Side-chain replacements in an antibody Fv against xanthine-guanine phosphoribosyltransferase

The target was xanthine-guanine phosphoribosyltransferase from Oleidesulfovibrio alaskensis. All structures and outcomes described here were computed, and none was measured.

Target sequence: MADPDRYNKMFPVSWEQLHRDTRALSWRLMERGPFKGIVAITRGGLVPAAILARELEVRLVDTICIASYDWKSQGGISVLKGVEGDGEGWLIVDDLVDTGTTARAVREMLPKAHFATVYAKPSGRPVVDTYITEVSQDTWILFPWDSEIQYVQPLVNRRQEG

Starting design: VH: EVKLLESGGGLVQPGGSQKLSCAASGFTFGFYWMSWVRQAPGKGLEWIGEIGEEGDEINYTPSLKDKFIISRDNAKNTLYLQMSKVRSEDTALYYCARLGVISKFYWGQGTTLTVSS VL: DIVMTQAAFSNPVTLGTSASISCRSSKSLEDEDGTYLLYWYLQKPGQSPQLLIYQLFNRHSGVPDRFSSSGSGTDFTLRISRVEAEDVGVYYCAQNIEGPMTFGGGTKLEIK

Folding the sequences together gives this model.
């Protein structure tokens, strides 16, 4: 999980704002459709994909699950679960494109798919086709599933403190 | 369309030096690690090395590191392979390859280096 | 260096039947997430290599579903169902779990 002290500012996103921004994203995507299906990049893409699937009336939803390695010099992205095909007619969804490494892996897997995120940072923006809001590279986006009054660790990690 | 075009091969005398080039187009060159791979006549594929996006991280097959220098010029979308003290066993088809973040290669067509006196 | 071992020739097959090409590595290709960093390439006569399979199980886009790959540990197999004349060439396995990246010696697909 990103350390908030490494960022110059925070961009908190409420559930209502995420819903509004994802609906705005669906408006921009209507001209690109209809889509055969949606692929969510886990985990951050799951909630936006659910909203987009409803708004675009897409019933076929799949996932891509990937992991990154700190030690691999050539971009150590492992594909835990991929999908078939080249992506023609498919929409790929994530919550944010940051450095673009994940997006480049997805492009290699599904070169003909349309790739959309709700938010984008400058380093990742060139590899996404559609997004709603750009924030600065040094902004920490606090998504609603991570927030209360302050950042809260995932429940499984809290056992280490107890 | 991704294109990789190697050049600079040809006939070289033993002990000489040669520089191969690879012109890249159809993609953002600076987003990708690049590699050189060679194939001696009638033989298999031998990885030479790789270079990172900014040219500051370079890895070689250890037995080849004293023979080759890999470099890139992102302003010219060009990858280079400098060879020194070439020998007959360096005769091969030399491929330029784009390396993606999931280690998928997209290969050029290659340029042939022939080392002969 | 990780040694990748392949037989130089496959067992000859009749068009329309299945072929299997074996590859063995000198150490495990499994990363810490359980993914195998094993790749299959086809070099057709007179052509540069082309990717078939990445990270053991994933077909490259555009590769027909009659190509599949399996294995674990150090033993890997590329299977081609319904072999076609265009499948003729040399098949290479490769690893990228640790440097230097290494290739097998290649297996030539033979058709009866």
């Amino acid at each position: 999980m990103a350390d908030p002290d490494r960022y110059n500012k925070m961009f908190p996103v409420s559930w209502e704002q995420l819903h509004r921004d994802t609906r705005a994203l669906s408006w921009r995507l209507m001209e690109r459709g209809p889509f055969k299906g949606i692929v969510a990049i886990t985990r951050g893409g799951l909630v936006p994909a659910a909203i987009l699937a409803r708004e675009l009336e897409v019933r076929l939803v799949d996932t891509i699950c990937i992991a990154s390695y700190d030690w691999k010099s050539q971009g150590g992205i492992s594909v835990l679960k991929g999908v078939e095909g080249d992506g023609e007619g498919w929409l790929i969804v994530d919550d944010l494109v940051d450095t673009g490494t994940t997006a480049r892996a997805v492009r290699e897997m599904l070169p003909k798919a349309h790739f959309a995120t709700v938010y984008a940072k400058p380093s990742g923006r060139p590899v996404v086709d559609t997004y709603i809001t750009e924030v600065s590279q040094d902004t920490w986006i606090l998504f609603p599933w991570d927030s209360e009054i302050q950042y809260v660790q995932p429940l499984v990690n809290r056992r280490q403190e107890g | 369309e991704v294109k990789l075009l190697e050049s600079g091969g040809g006939l070289v005398q033993p002990g000489g030096s040669q520089k191969l080039s690879c012109a890249a187009s159809g993609f953002t060159f600076g987003f990708y690690w690049m590699s050189w791979v060679r194939q001696a006549p009638g033989k298999g594929l031998e990885w030479i090395g790789e270079i990172g996006e900014e040219g500051d991280e370079i890895n070689y097959t250890p037995s080849l590191k004293d023979k080759f220098i890999i470099s890139r010029d992102n302003a010219k979308n060009t990858l280079y392979l400098q060879m020194s003290k070439v020998r007959s066993e360096d005769t091969a088809l030399y491929y330029c390859a784009r390396l993606g973040v999931i280690s998928k290669f997209y290969w050029g067509q290659g340029t042939t280096l022939t080392v002969s006196s | 260096d990780i040694v990748m071992t392949q037989a130089a020739f496959s067992n000859p097959v009749t068009l329309g039947t299945s072929a299997s090409i074996s590859c063995r590595s000198s150490k495990s290709l499994e990363d810490e997430d359980g993914t195998y960093l094993l790749y299959w390439y086809l070099q057709k006569p007179g052509q540069s290599p082309q990717l078939l399979i990445y990270q053991l199980f994933n077909r490259h886009s555009g590769v027909p579903d009659r190509f599949s790959s399996s294995g674990s540990g150090t033993d890997f197999t590329l299977r081609i169902s319904r072999v076609e004349a265009e499948d003729v060439g040399v098949y290479y396995c490769a690893q990228n779990i640790e440097g230097p990246m290494t290739f097998g010696g290649g297996t030539k697909l033979e058709i009866k």

Residues are numbered sequentially along each chain, without an antibody numbering scheme. The starting Fv sat across a target strand, I77 to V79, and the helix carrying R104 to M109. Heavy V101, in CDR-H3, paired backbone to backbone with target I77 and packed against the helix, with heavy I102 and K104 nearby at target E108. Light CDR-L1 met target Y69 and S78, while light Q55 hydrogen-bonded to the strand's backbone and light R59 formed a salt bridge with target E84. Each round was compared with the parent sequence, the best design up to that point.

Round 1. Light D31Y and E32P were made in CDR-L1, where D31 hydrogen-bonded to target S78 and E32 grazed Y69 and W71. Binding-wise, the variant was predicted to be severely impaired, and it was dropped. No reliable pose emerged. A bulky ring may have disrupted the bond to S78, or proline may have distorted the loop.

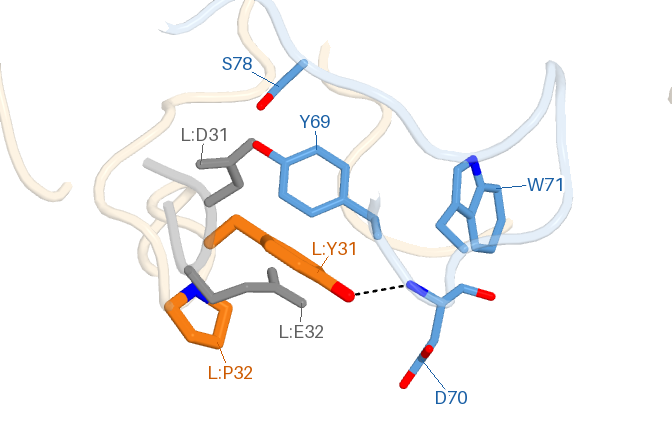
Light D31Y and E32P near target Y69, W71 and S78, with old side chains gray, new ones orange and target residues blue. Here and below, any dashes link polar atoms that lie close in one sampled model; the description keeps to bonds found in a majority of the models.

Round 2. Heavy V101E was paired with light Y54H. V101 lay against target I77, T101, R104 and A105, and framework Y54 against M109. The binder bearing both was predicted to stick far worse than the parent sequence, which was retained. Its placement was uncertain. Burying a carboxylate in the valine's snug site was a plausible cause, though Y54H could have contributed.

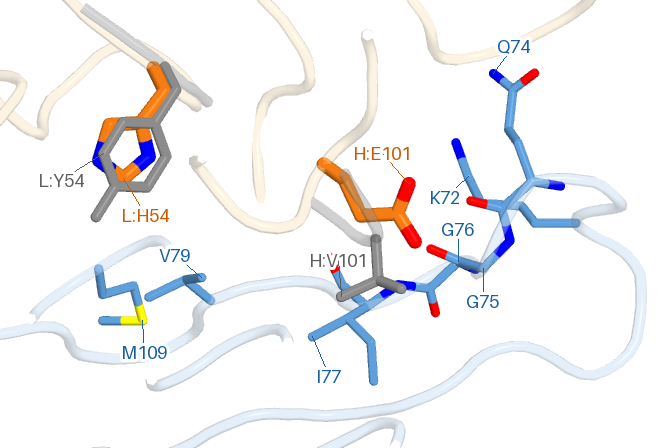
Heavy V101E and light Y54H, overlaid on the parent's pose, with target Q74, I77, V79 and M109.

Round 3. Heavy G100L and light E32D replaced marginal contacts, G100 with target Q74 and E108, and E32 with Y69 and W71. In silico, the pair lowered affinity sharply and was discarded. No contacts could be trusted. Leucine may have crowded CDR-H3 or denied it a backbone shape that glycine allowed.

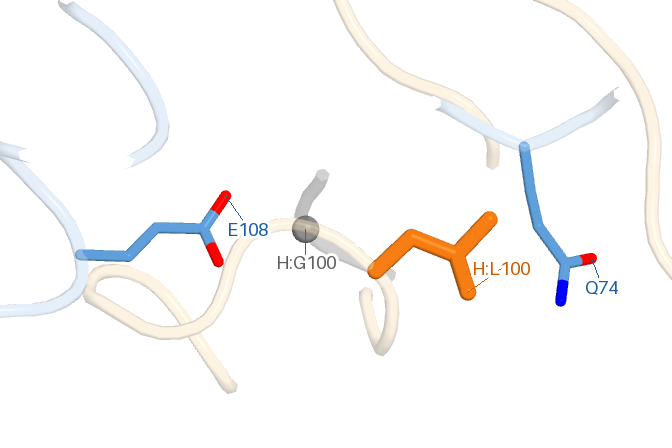
Heavy G100L, overlaid on the parent's pose, with target Q74 and E108.

Round 4. Heavy E50H and L99I came next. E50 brushed target S73 and Q74, and L99 packed against Q74. In this binder, the replacements reduced predicted binding, so the parent sequence stood. The complex was poorly defined, leaving it unclear whether the lost charge or isoleucine's branching near the backbone mattered.

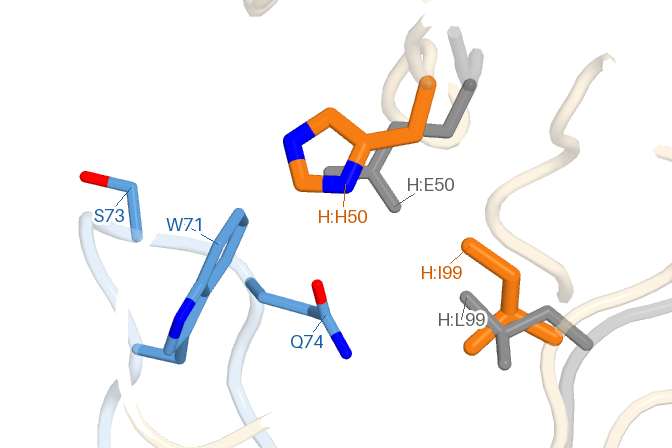
Heavy E50H and L99I near target W71, S73 and Q74.

Round 5. Light D31N altered the hydrogen-bond partner of target S78, and light L37P a residue just touching K72. The computed verdict was inconsequential, and neither was adopted. N31 only skimmed target K72 and S78, and P37 made no lasting contact. Light D33 picked up a hydrogen bond to S78, which perhaps compensated.

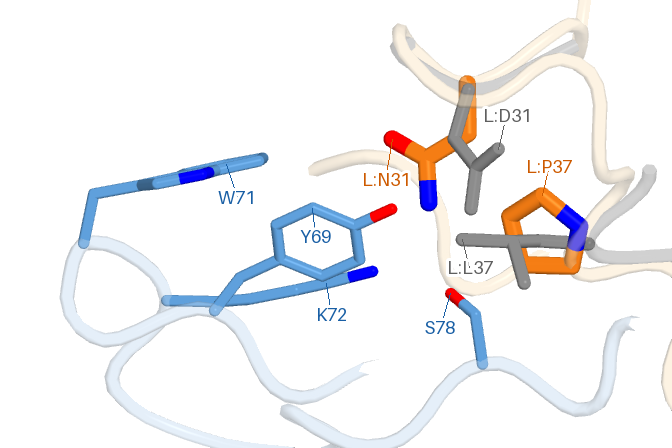
Light D31N and L37P near target Y69, W71, K72 and S78.

Round 6. Heavy F31Y was combined with light I97F. F31 rested on target R104, P126 and V127, while I97 grazed W71. This binder was a weaker predicted hit than the parent sequence and was set aside. It had no dependable pose. A hydroxyl may have suited the largely nonpolar P126 and V127 patch poorly, or the new light-chain ring may have lacked room.

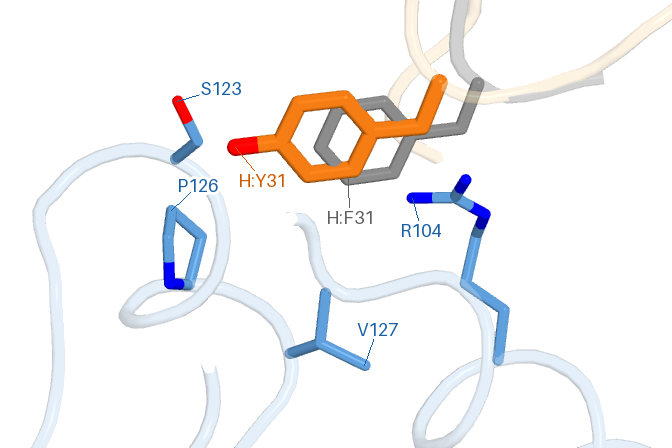
Heavy F31Y near target R104, S123, P126 and V127.

Round 7. Light T35V and N58H were introduced. T35 packed on target S78, and N58 lightly touched V79 and G82. Predicted binding improved, and this variant became the parent sequence. V35 kept target S78 and added L80, consistent with a methyl suiting leucine better than a hydroxyl did. H58 hydrogen-bonded to the backbone of target V79 and packed against V79 and K81. Both plausibly helped, but their shares were not separated.

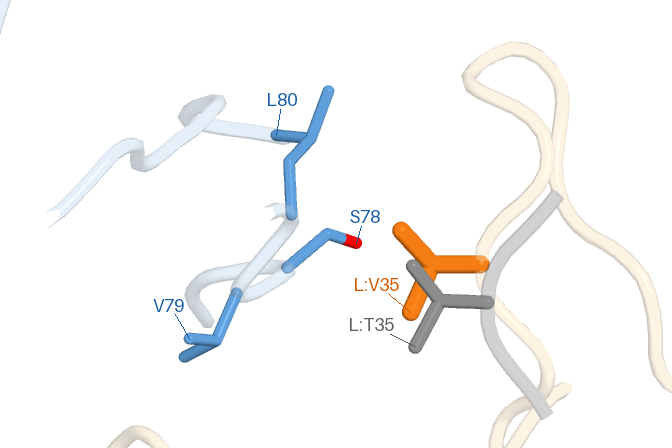
Light T35V with target S78, V79 and L80.

Round 8. Heavy N59T accompanied light D31I. N59 brushed target S73, while D31 now formed a salt bridge with K72 besides its bond to S78. The binder bearing both was expected to stick far worse than the parent sequence and was dropped. No convincing pose formed. Isoleucine could supply neither polar interaction, and rounds 1 and 5 also fitted a preference for a small polar residue at light 31.

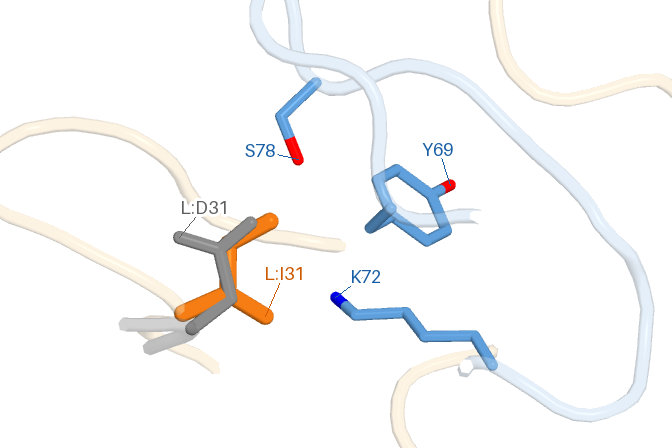
Light D31I, overlaid on the parent's pose, with target Y69, K72 and S78.

Round 9. Heavy Y32R and light S61R replaced residues packing on target R104 and D86, respectively. In silico, affinity fell steeply, and the parent sequence was kept. The docking was unresolved. An arginine at heavy 32 might have been repelled by target R104, although the light-chain change was not tested alone.

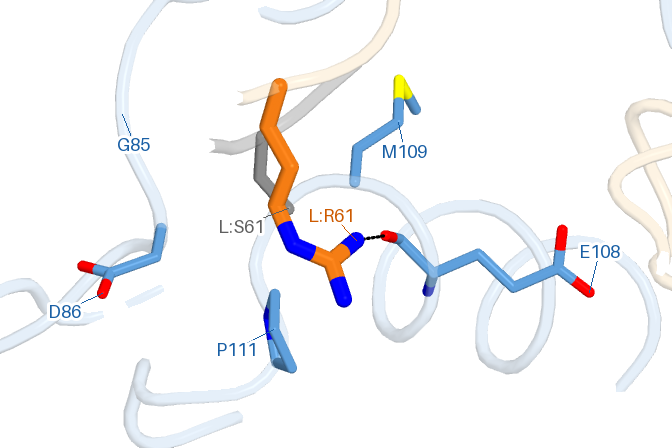
Light S61R near target D86, E108, M109 and P111.

Round 10. Light E32Y and Y54E were tried together. E32 grazed target W71, and Y54 by now only skimmed V79 and M109. In this binder, they greatly reduced predicted binding and were not kept. No firm pose resulted. Such faint contacts did not explain the loss, though a carboxylate beside nonpolar target residues may have been costly.

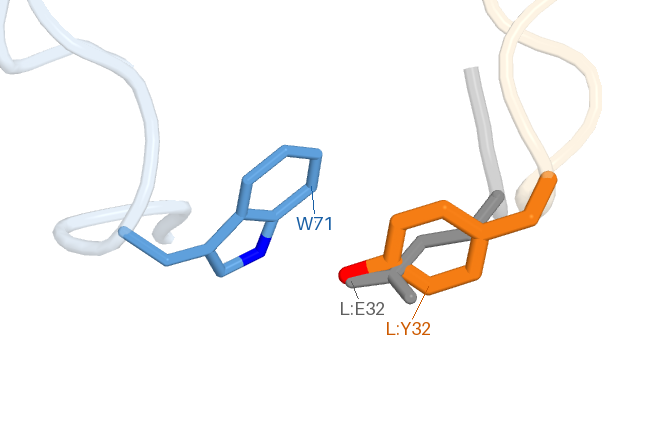
Light E32Y, overlaid on the parent's pose, with target W71.

Round 11. Light L37T and S61D changed residues lying against target K72 and D86, respectively. The modelled verdict was strongly detrimental, leaving the parent sequence in place. The interface could not be assigned. Since light 37 had tolerated proline in an earlier background, repulsion between D61 and target D86 seemed the likelier cause.

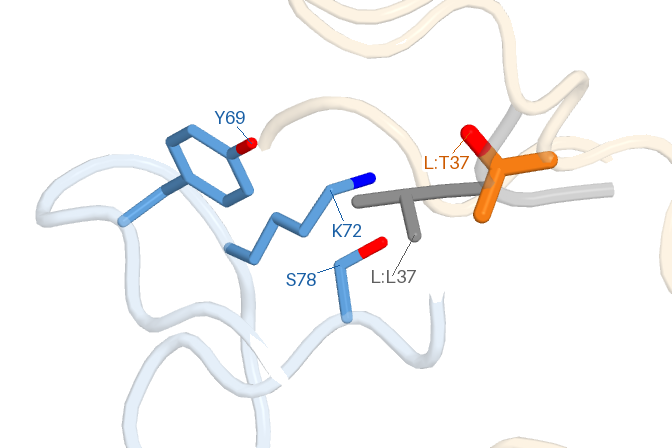
Light L37T near target Y69, K72 and S78.

Round 12. Heavy L99M, at the contact with target Q74, was paired with light Y54E, at the slight contact with V79 and M109. This binder was a much weaker predicted hit than the parent sequence and was discarded. It lacked a trustworthy pose. The recurrence of Y54E cast suspicion on it without clearing methionine.

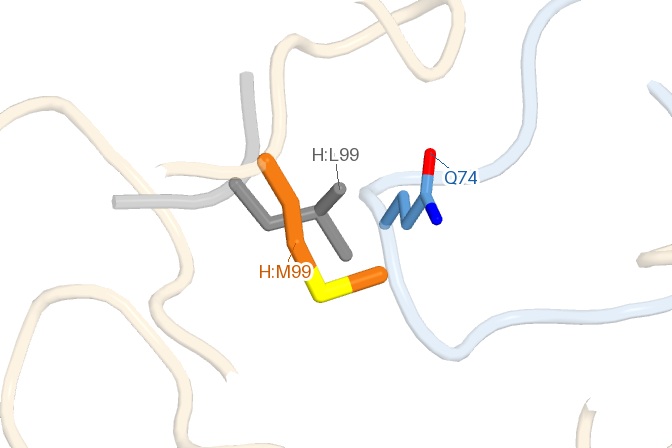
Heavy L99M with target Q74.

Round 13. Heavy Y32R was combined with light R59L. Y32 packed on target R104, and R59 formed the salt bridge with E84. Binding-wise, the variant was computed to be badly impaired, and the parent sequence remained. Its position on the target was unsettled. Either like charges meeting at R104 or the removal of E84's partner could have been responsible.

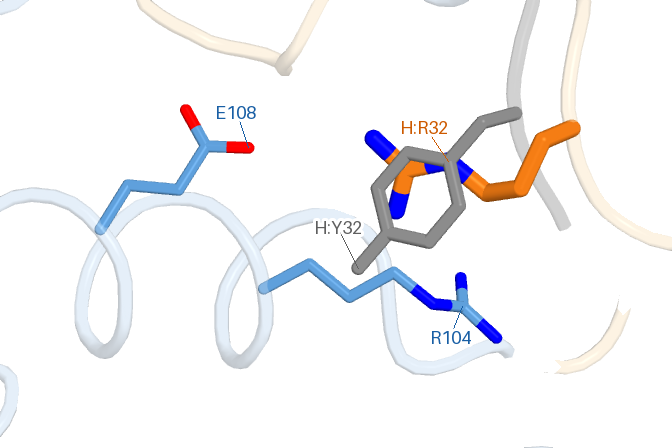
Heavy Y32R near target R104 and E108.

Round 14. Heavy L99F and light S61P altered the contacts with target Q74 and D86, respectively. The binder bearing them was predicted to stick far worse than the parent sequence and was not pursued. No credible pose was found. Heavy 99 may have needed leucine's particular shape, or proline may have strained the light-chain backbone.

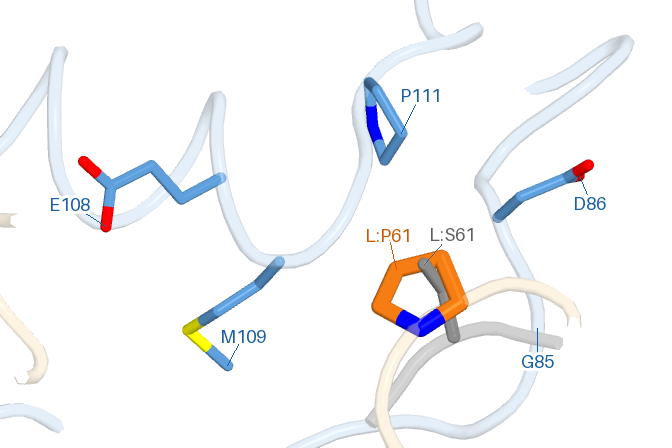
Light S61P near target D86, E108, M109 and P111.

Round 15. Heavy E57T replaced a residue with no persistent target contact, and light D33N one that now just reached target A67 and L80. In silico, the pair raised affinity and entered the parent sequence. T57 still made no stable contact. N33 packed on target A67 and hydrogen-bonded to the S68 backbone, perhaps because an amide can donate a hydrogen bond where a carboxylate cannot. Target K72 left light L37 to pack on heavy W33 and L99 and form a salt bridge with heavy E50, while W33 lost target S73. The gain could not be assigned to one replacement.

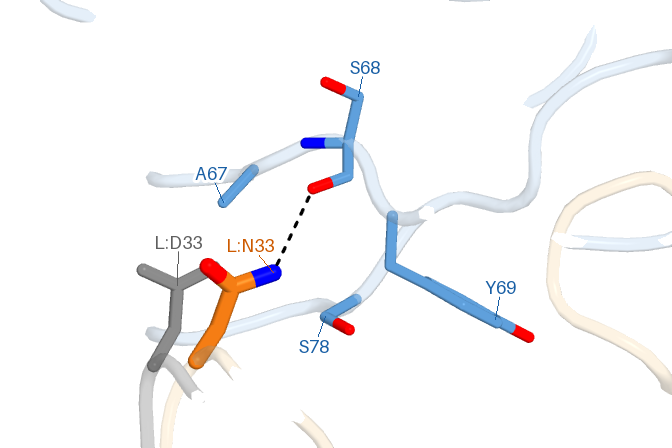
Light D33N with target A67, S68, Y69 and S78.

Round 16. Light S61Y and M101R followed. S61 packed on target D86, and M101, in CDR-L3, had no consistent contact. In this binder, they boosted predicted binding, and both were carried forward. Y61 spanned target D86 and P111, and R101 lay against W71. Tyrosine on proline and arginine on tryptophan are both favorable pairings, so either may have helped. Heavy F31 gained target V127, light D31 gained Y69, and light N33 bonded to S78, while the recent heavy-chain contacts with K72 disappeared.

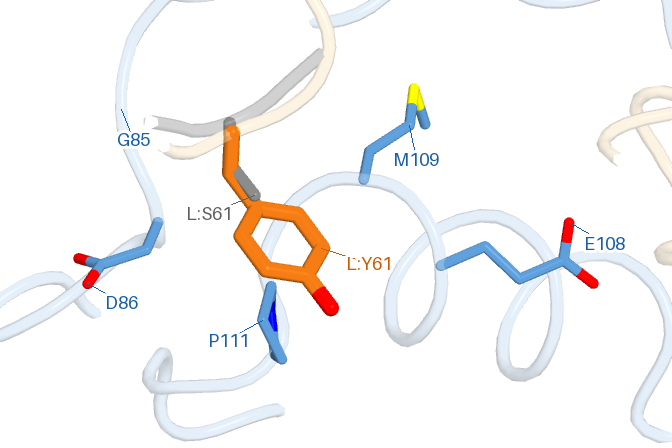
Light S61Y with target D86, E108, M109 and P111.

Round 17. Light H58Y was paired with the reversion Y61S. H58 bonded to the target V79 backbone and packed on V79 and K81, and Y61 covered D86 and P111. The computed verdict was detrimental, and the parent sequence was retained. Y58 packed on target V79 and G82 but lost the hydrogen bond and K81, and light N33 lost A67. S61 still reached both D86 and P111, so the loss of histidine was the more apparent explanation, though it was not isolated.

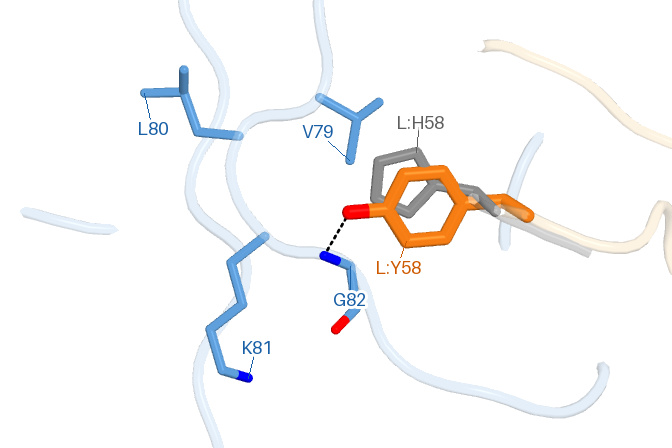
Light H58Y with target V79, L80, K81 and G82.

The best design came from round 16 and carried heavy E57T with light D33N, T35V, N58H, S61Y and M101R. Its predicted binding was far better than that of the start, and its modelled interface was well defined.

Final design: VH: EVKLLESGGGLVQPGGSQKLSCAASGFTFGFYWMSWVRQAPGKGLEWIGEIGEEGDTINYTPSLKDKFIISRDNAKNTLYLQMSKVRSEDTALYYCARLGVISKFYWGQGTTLTVSS VL: DIVMTQAAFSNPVTLGTSASISCRSSKSLEDENGVYLLYWYLQKPGQSPQLLIYQLFHRHYGVPDRFSSSGSGTDFTLRISRVEAEDVGVYYCAQNIEGPRTFGGGTKLEIK

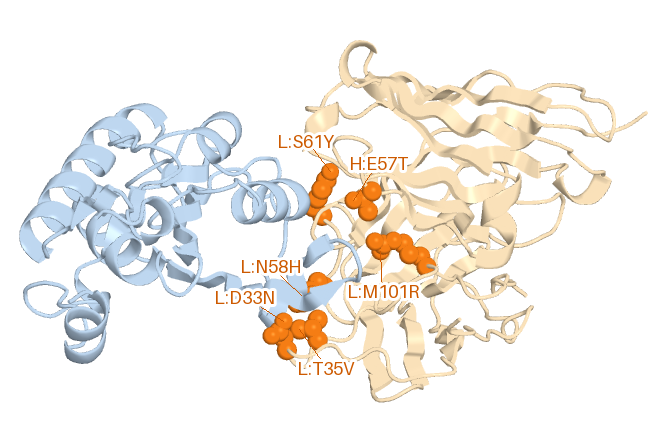
The whole final complex, with the target pale blue, the binder pale orange and side chains differing from the start as orange spheres.

The predictions favored preserving the grip on the target's strand and helix: compact, nonpolar heavy V101 and I102 at I77, heavy K104 at E108, aromatic heavy F31 and Y32 at R104, and light Q55 on the strand's backbone. They also favored keeping heavy G100 and L99, light Y54, a small polar residue at light 31, and light R59 opposite target E84.

Predicted gains came with added light-chain contacts: valine at 35 for target L80, histidine at 58 and asparagine at 33 for exposed target backbone, tyrosine at 61 over P111, and arginine at 101 against W71. The models disfavored variants with acids at heavy 101 or light 54 and 61, arginine at heavy 32, or bulky residues at heavy 100 and light 31. Because every replacement was tested with a partner, these preferences for individual positions remained inferences.